# Swaps in an antibody Fv against a DUF2829 domain

A loop lysine, set among acidic and aromatic side chains of the antibody's heavy chain, was the most distinctive residue of this site. It belonged to the target, a DUF2829 domain-containing protein from Bacillota. All structures here were computed, and every effect on binding was judged from a model's rating of the interface, never measured.

Target sequence: MGMNFAEALKVMKQGGKVKLPSWGGYWYWDKEKETVMIQCRPQGSEKGELLDIRETKMVEYTLLNVASNEWMLAE

Starting Fv: VH: DVQLQESGPSLVKPSQTLSLTCSVTGDSVTSDYWSWIRKFPGNRLEYMGYVGYKGRTLYNPSLKSRISITRDTSKNQYYLDLNSVTTEDTATYYCANEQFMYWGQGTLVTVSA VL: DIVLTQSPATLSVTPGNSVSLSCRASQSVGIFLHWYQQKSHESPRLLIKYAWTRASGIPSRFRGRGRGTRFRLSINSVETEDFGMYFCQQRDESPATFGGGTKLEIK

In silico complex, binder last:
Amino acid sequence: MGMNFAEALKVMKQGGKVKLPSWGGYWYWDKEKETVMIQCRPQGSEKGELLDIRETKMVEYTLLNVASNEWMLAE
Amino acid sequence: DVQLQESGPSLVKPSQTLSLTCSVTGDSVTSDYWSWIRKFPGNRLEYMGYVGYKGRTLYNPSLKSRISITRDTSKNQYYLDLNSVTTEDTATYYCANEQFMYWGQGTLVTVSA
Amino acid sequence: DIVLTQSPATLSVTPGNSVSLSCRASQSVGIFLHWYQQKSHESPRLLIKYAWTRASGIPSRFRGRGRGTRFRLSINSVETEDFGMYFCQQRDESPATFGGGTKLEIK
Repeated sequence: MGMNFAEALKVMKQGGKVKLPSWGGYWYWDKEKETVMIQCRPQGSEKGELLDIRETKMVEYTLLNVASNEWMLAE
Repeated sequence: DVQLQESGPSLVKPSQTLSLTCSVTGDSVTSDYWSWIRKFPGNRLEYMGYVGYKGRTLYNPSLKSRISITRDTSKNQYYLDLNSVTTEDTATYYCANEQFMYWGQGTLVTVSA
Repeated sequence: DIVLTQSPATLSVTPGNSVSLSCRASQSVGIFLHWYQQKSHESPRLLIKYAWTRASGIPSRFRGRGRGTRFRLSINSVETEDFGMYFCQQRDESPATFGGGTKLEIK
């Protein structure tokens, strides 16, 4: 029951949050910045770091995630 | 806790403009896309359009020449104006958010001479 | 506009039994198909989003499946509170459209 990234991106643009199965965090679309933001895994009672996908230093890792067909709703 | 509530007249004469208000509490009208949906007699649902982020709008093409959806950020409300109504516009009108998770209670508007 | 055809129009069931409701799209909508319940004198309630994901607070007896043009909503062990109208909705292409509904009623 996975989606490819094209579907996941459309879900995000419609206000949804998406993740890969092993993640504690998720990706979402920021309407103001018009880009994908990465909400990292929470640490204790604090929310994890919030990252902008456009600023990633881990390009290969990011592209491998984009290539996945296992995207799911983070819910 | 987001809540939406429709308000406006329950009776409108043909050729007039149907005007409704949706009052939003628990969220800012600037932070989501806000829709109007109507349900006709016989249980047919029609998506009418939205107003949303940065004032962007999208209207059902079947209504585009007659519909306007606007917002007032200071009152935290958004509005439906439907021009030149006929008896075929008689329906229950709902407001809802982008994900259709929160709906207003609905308001019946009858168009009758 | 994408036409959604729901069948059957009416489905009679004894509480405790299971049912399956159908929604067929006139063209592929991918996973962008959602299900709503509407009881008499109430607003619609989101049940299933994106073909198979239950909305928050929706009991596990509700399950969605499908992709493309054919979708089903299953209700295992129907409870008396489940009777009412069920609508599918696509949000793949503008304008969003709804199916004509299935009435779930007590047998």

Heavy-chain residues carry the prefix H:, light-chain residues carry L:, and target residues have no prefix. Numbering is sequential along each chain. Each round made one swap in the parent, the best design up to that point.

In the starting model, the heavy chain met the target's Lys31 and Glu32. The light chain lay along the helix bearing Glu7, Lys10, Val11 and Gln14, and also reached the N-terminus and Leu73.

## 1. L:threonine 53 to valine

Swapping L:threonine 53 to valine left computed binding about where it was. L:Thr53, in CDR-L2, rested against Leu73 near the target's C-terminus, and valine did the same. The two side chains are similar in size and branching, with a methyl in valine where threonine has a hydroxyl. Shape probably mattered more than polarity at this contact, and the parent kept threonine.

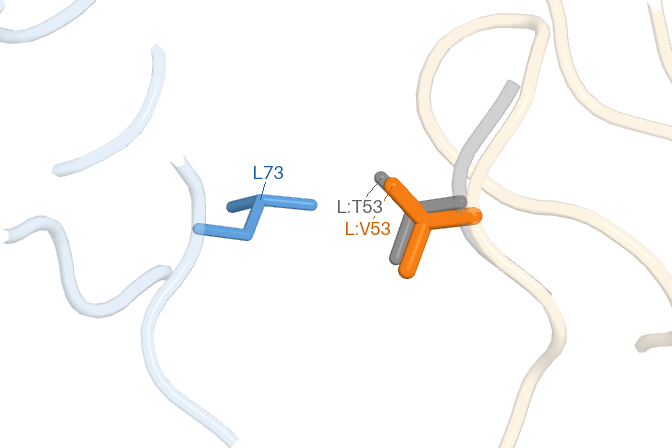
L:threonine 53 to valine beside Leu73, with the old side chain in gray, the new one in orange and target residues in blue. Dashes in these pictures mark polar contacts in a single prediction; only those that persist from model to model count as bonds in the text.

## 2. H:tyrosine 53 to arginine

The predicted effect of H:tyrosine 53 to arginine was negative. The tyrosine in CDR-H2 had lain against both Lys31 and Glu32, whereas arginine touched only Lys31. Although arginine can pair with glutamate, no such salt bridge appeared. A broad ring likely covered this loop better than a flexible chain that brought positive charge close to a lysine. Tyrosine stayed.

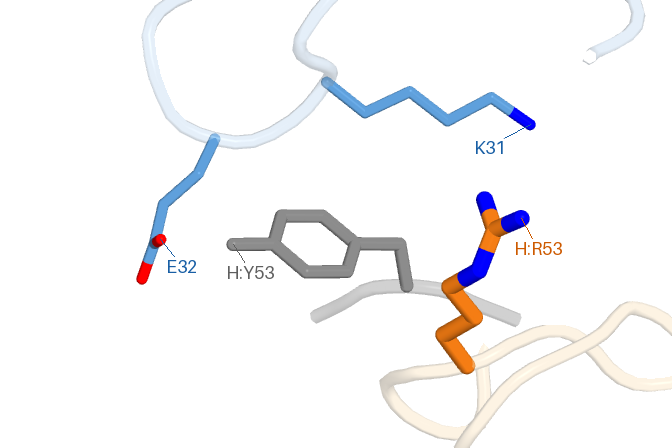
H:tyrosine 53 to arginine, shown with the target's Lys31 and Glu32.

## 3. H:aspartate 32 to arginine

With H:aspartate 32 to arginine, the predicted effect was neutral. H:Asp32 in CDR-H1 had formed a salt bridge with Lys31, and the arginine found no lasting contact with the target. That even a charge reversal was tolerated suggested this bridge was dispensable, perhaps because H:Glu98 also paired with the lysine. The parent was unchanged.

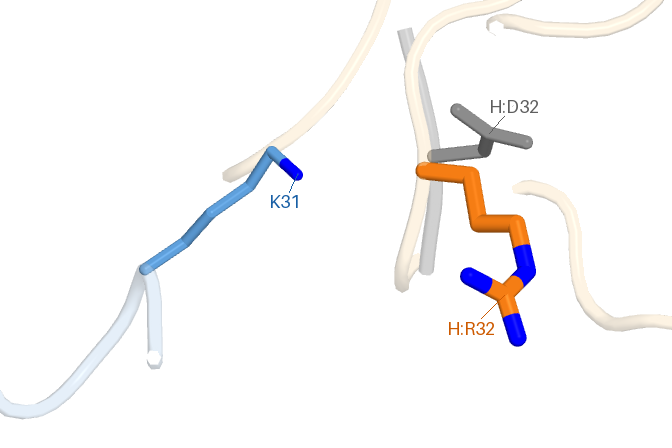
H:aspartate 32 to arginine, shown with the target's Lys31.

## 4. H:aspartate 32 to asparagine

Changing H:aspartate 32 to asparagine made no real difference to computed binding. Asparagine has nearly the shape of aspartate without its charge, and it replaced the salt bridge to Lys31 with a hydrogen bond. As with arginine, the position seemed not to need a negative charge. Nothing was gained either, so aspartate remained.

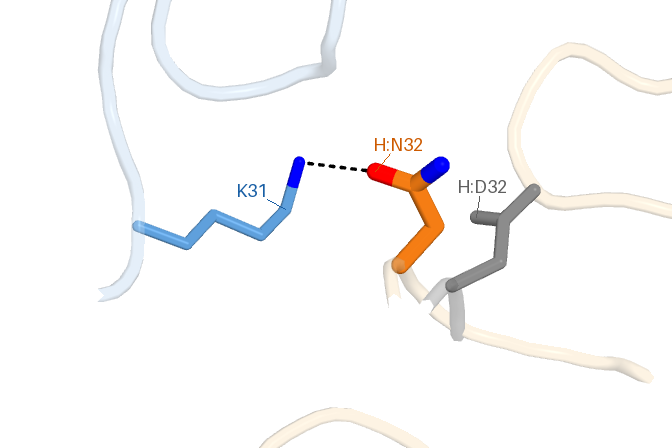
H:aspartate 32 to asparagine, next to the target's Lys31.

## 5. L:isoleucine 31 to methionine

Computed binding went down sharply with L:isoleucine 31 to methionine. In the parent, this CDR-L1 isoleucine nestled against Met3 and Glu7, where the target's N-terminal stretch ran into the helix. The variant could not be placed on the target with confidence, so its contacts could not be read.

Both residues are hydrophobic, but isoleucine is compact and branched while methionine is longer and more flexible. The spot may have required the more compact shape. The swap was dropped.

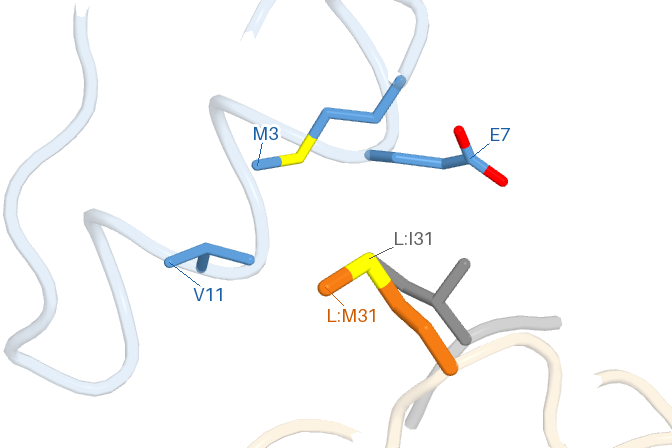
L:isoleucine 31 to methionine, with the target's Met3, Glu7 and Val11.

## 6. H:serine 31 to phenylalanine

The swap of H:serine 31 to phenylalanine was predicted to boost binding. The serine in CDR-H1 had only grazed Lys31, and phenylalanine brushed both Lys31 and Glu32. A large ring could cover more of the carbon-rich parts of those side chains, but such light contact did not fully explain the gain. The design with H:Phe31 became the parent.

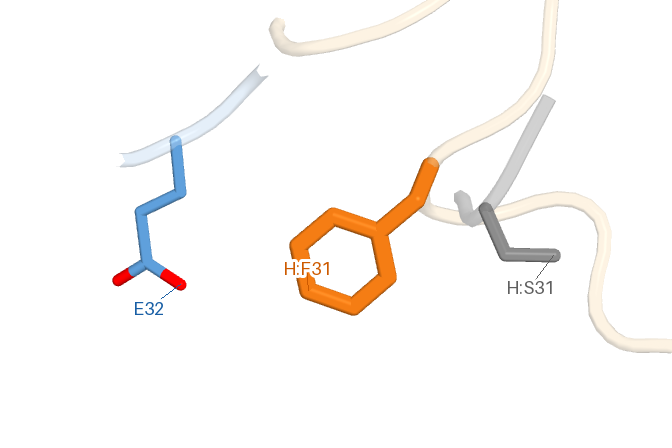
H:serine 31 to phenylalanine, shown with the target's Glu32.

## 7. H:glutamate 98 to leucine

For H:glutamate 98 to leucine, the predicted effect was strongly negative. H:Glu98 in CDR-H3 linked two parts of the site, leaning on Gln14 while forming a salt bridge with Lys31. Leucine still leaned on Gln14 but had no charge to offer the lysine.

Set beside the swaps at H:Asp32, this suggested that the glutamate was the more important acidic partner for Lys31. It stayed in the parent.

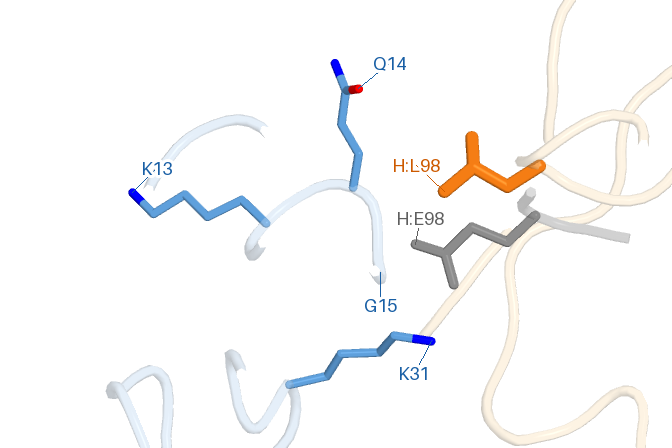
H:glutamate 98 to leucine, with the target's Lys13, Gln14, Gly15 and Lys31.

## 8. L:phenylalanine 32 to histidine

Replacing L:phenylalanine 32 to histidine was predicted to diminish binding greatly. The phenylalanine in CDR-L1 lay across the face of the helix, touching Glu7, Lys10, Val11 and Gln14. With histidine, the model gave no trustworthy arrangement of the complex.

Even a helix face rich in polar residues can present a nonpolar surface, made here of valine and the carbon stems of the longer side chains. The smaller, more polar histidine ring probably suited that surface poorly. Phenylalanine was retained.

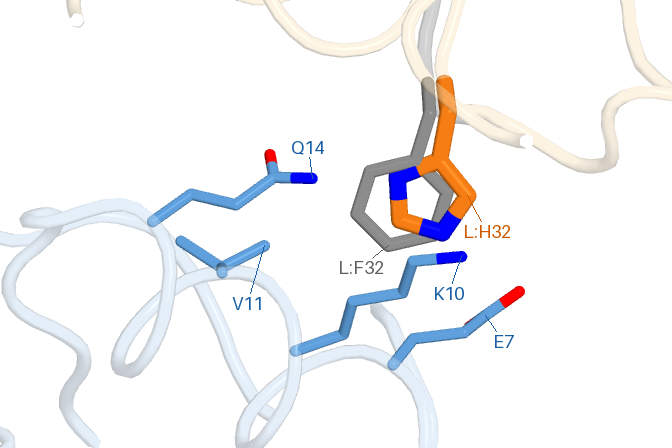
L:phenylalanine 32 to histidine, with the variant laid onto the parent's pose and the target's Glu7, Lys10, Val11 and Gln14 drawn.

## 9. L:glycine 30 to serine

Computed binding went up with L:glycine 30 to serine. The glycine in CDR-L1 had made no persistent contact with the target, while serine formed a hydrogen bond with Glu7. A hydroxyl is a good donor to a carboxylate and takes up little room, which plausibly accounted for the gain. Nearby, L:Phe32 lost its contact with Val11, yet the design came out ahead. L:Ser30 was carried forward alongside H:Phe31.

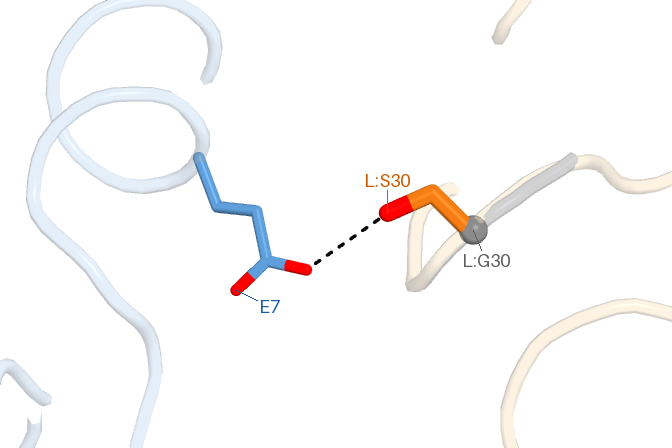
L:glycine 30 to serine, shown with the target's Glu7.

## 10. H:glutamate 98 to leucine

Made in the new parent, H:glutamate 98 to leucine again sent computed binding far down. The salt bridge to Lys31 disappeared as before, and this time leucine only skimmed Gln14. The lost bridge was common to both rounds, which made it the likeliest cause. H:Glu98 was kept.

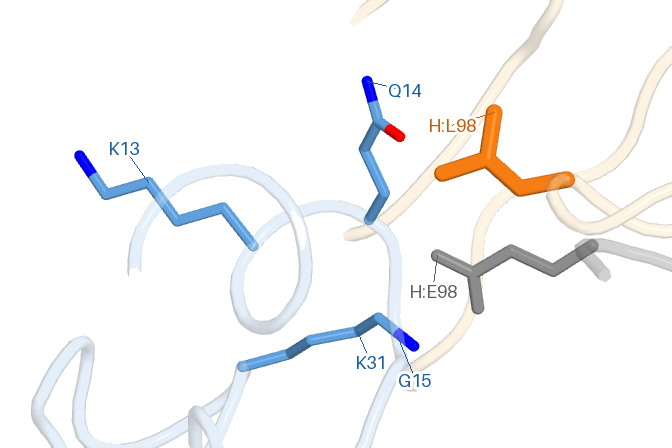
H:glutamate 98 to leucine in the parent carrying L:Ser30, with the target's Lys13, Gln14, Gly15 and Lys31.

## 11. H:aspartate 32 to asparagine

In this parent, H:aspartate 32 to asparagine once more had a negligible predicted effect. The salt bridge gave way to only a faint contact with Lys31, and H:Gln99 in CDR-H3 lost its hydrogen bond to the Gln14 backbone. Neither interaction appeared essential, since the design did about as well without them. The parent kept aspartate.

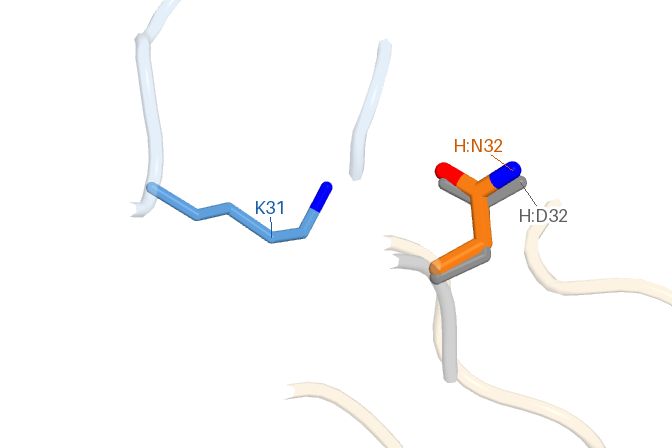
H:aspartate 32 to asparagine in the parent carrying L:Ser30, beside the target's Lys31.

## 12. L:phenylalanine 32 to tryptophan

A large drop in computed binding followed L:phenylalanine 32 to tryptophan. In this parent the phenylalanine sat against Glu7 and Lys10, while the tryptophan variant yielded no reliable binding geometry. The double ring may have been too bulky for the space against the helix.

Histidine had fared similarly, so aromatic character alone was evidently not enough. Both replacements changed the ring's size and introduced a polar nitrogen, and either could have mattered. The swap was discarded.

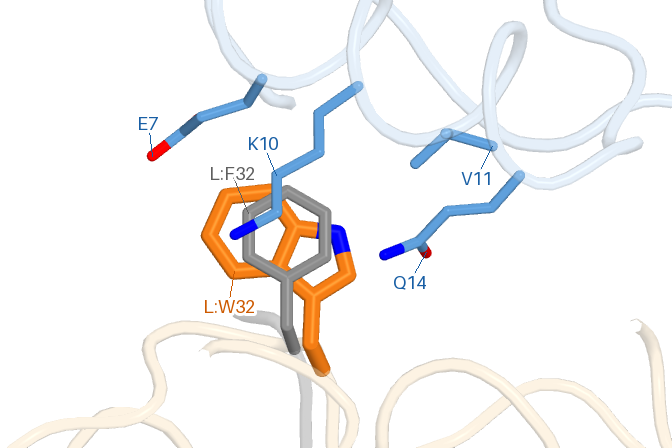
L:phenylalanine 32 to tryptophan, with the target's Glu7, Lys10, Val11 and Gln14.

## 13. L:arginine 91 to valine

The predicted effect of L:arginine 91 to valine was positive. This CDR-L3 residue hydrogen-bonded to Gln14 through its own backbone, so the bond survived the change of side chain.

The differences appeared elsewhere. H:Gln99 moved its hydrogen bond from the backbone of Gln14 to that of Gly15 and settled against Gly15, while L:Phe32 regained contact with Val11. Removing a long, positively charged side chain may have let the neighbouring loops fit the end of the helix better. L:Val91 joined the parent.

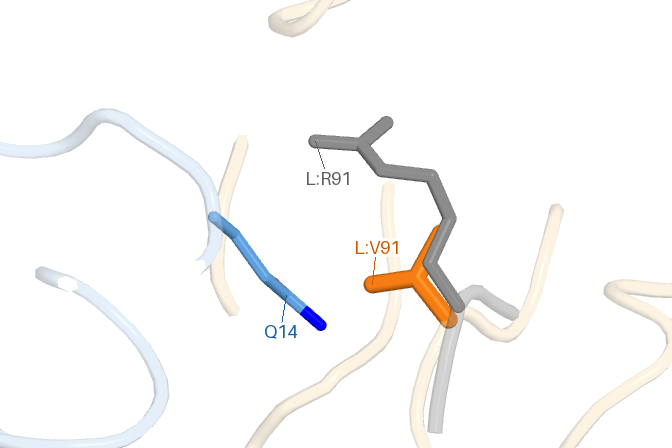
L:arginine 91 to valine, shown with the target's Gln14.

## 14. H:tyrosine 53 to phenylalanine

Computed binding held steady with H:tyrosine 53 to phenylalanine. The new ring lay against Lys31 and Glu32 just as tyrosine had, so the hydroxyl seemed to contribute little. Together with the arginine result in round 2, this pointed to the aromatic ring as the useful feature. Tyrosine remained in the parent.

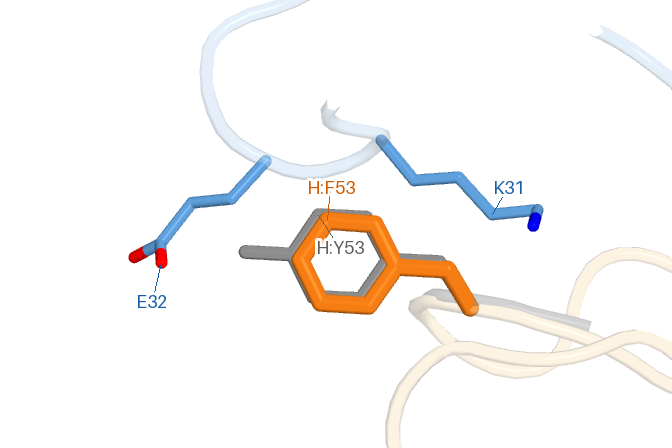
H:tyrosine 53 to phenylalanine, with the target's Lys31 and Glu32.

## 15. L:aspartate 92 to tyrosine

The swap of L:aspartate 92 to tyrosine was predicted to leave binding much the same. L:Asp92 in CDR-L3 had held Lys10 through a salt bridge and a hydrogen bond from its own backbone. Tyrosine kept the backbone bond and laid its ring against the lysine, and L:Phe32 picked up contact with Gln14. The added packing may have offset the lost charge pair. The swap was not adopted.

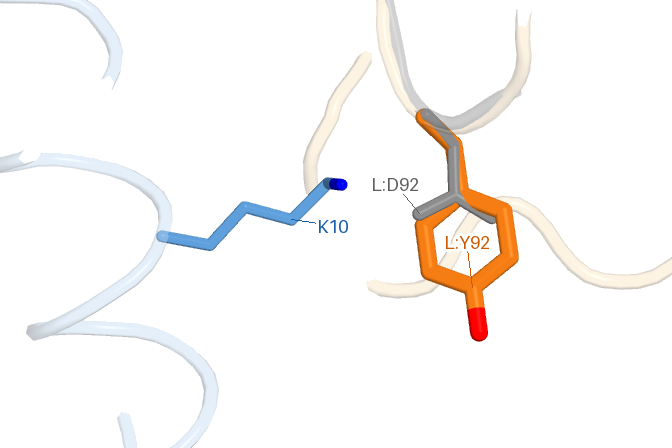
L:aspartate 92 to tyrosine, shown with the target's Lys10.

## The resulting design

The best design came from round 13 and carried H:serine 31 to phenylalanine, L:glycine 30 to serine and L:arginine 91 to valine. Its predicted binding was far better than that of the starting Fv, and its interface was modelled with confidence. In that model, H:Phe31 rested against Glu32.

Final Fv: VH: DVQLQESGPSLVKPSQTLSLTCSVTGDSVTFDYWSWIRKFPGNRLEYMGYVGYKGRTLYNPSLKSRISITRDTSKNQYYLDLNSVTTEDTATYYCANEQFMYWGQGTLVTVSA VL: DIVLTQSPATLSVTPGNSVSLSCRASQSVSIFLHWYQQKSHESPRLLIKYAWTRASGIPSRFRGRGRGTRFRLSINSVETEDFGMYFCQQVDESPATFGGGTKLEIK

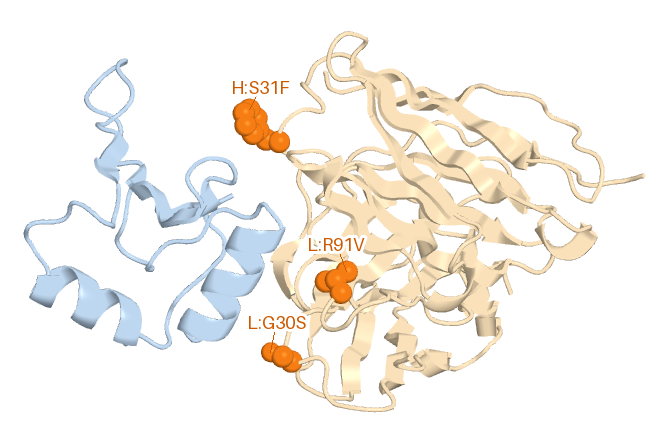
The whole final complex, with the target in pale blue, the binder in pale orange and the side chains that differ from the start as orange spheres.

## What the target wanted from a binder

At the Lys31 loop, the predictions favored glutamate at H:98 to pair with the lysine, with aromatic rings at H:53 and H:31 alongside. Tyrosine and phenylalanine served equally at H:53, and H:32 tolerated a negative, neutral or positive side chain.

Along the helix, they favored closely fitted nonpolar residues, namely isoleucine at L:31 and phenylalanine at L:32, with serine at L:30 to hydrogen-bond to Glu7. Valine was preferred to arginine at L:91. That position and L:92 bonded to the target through their backbones, and L:92 accepted aspartate or tyrosine. Against Leu73, threonine or valine sufficed at L:53. Other modelled contacts, including those of H:Tyr33, L:Tyr50, L:Trp52 and L:Arg67, were never tested by a swap.

The predictions argued against arginine at H:53 and, far more strongly, against leucine at H:98, methionine at L:31, and histidine or tryptophan at L:32.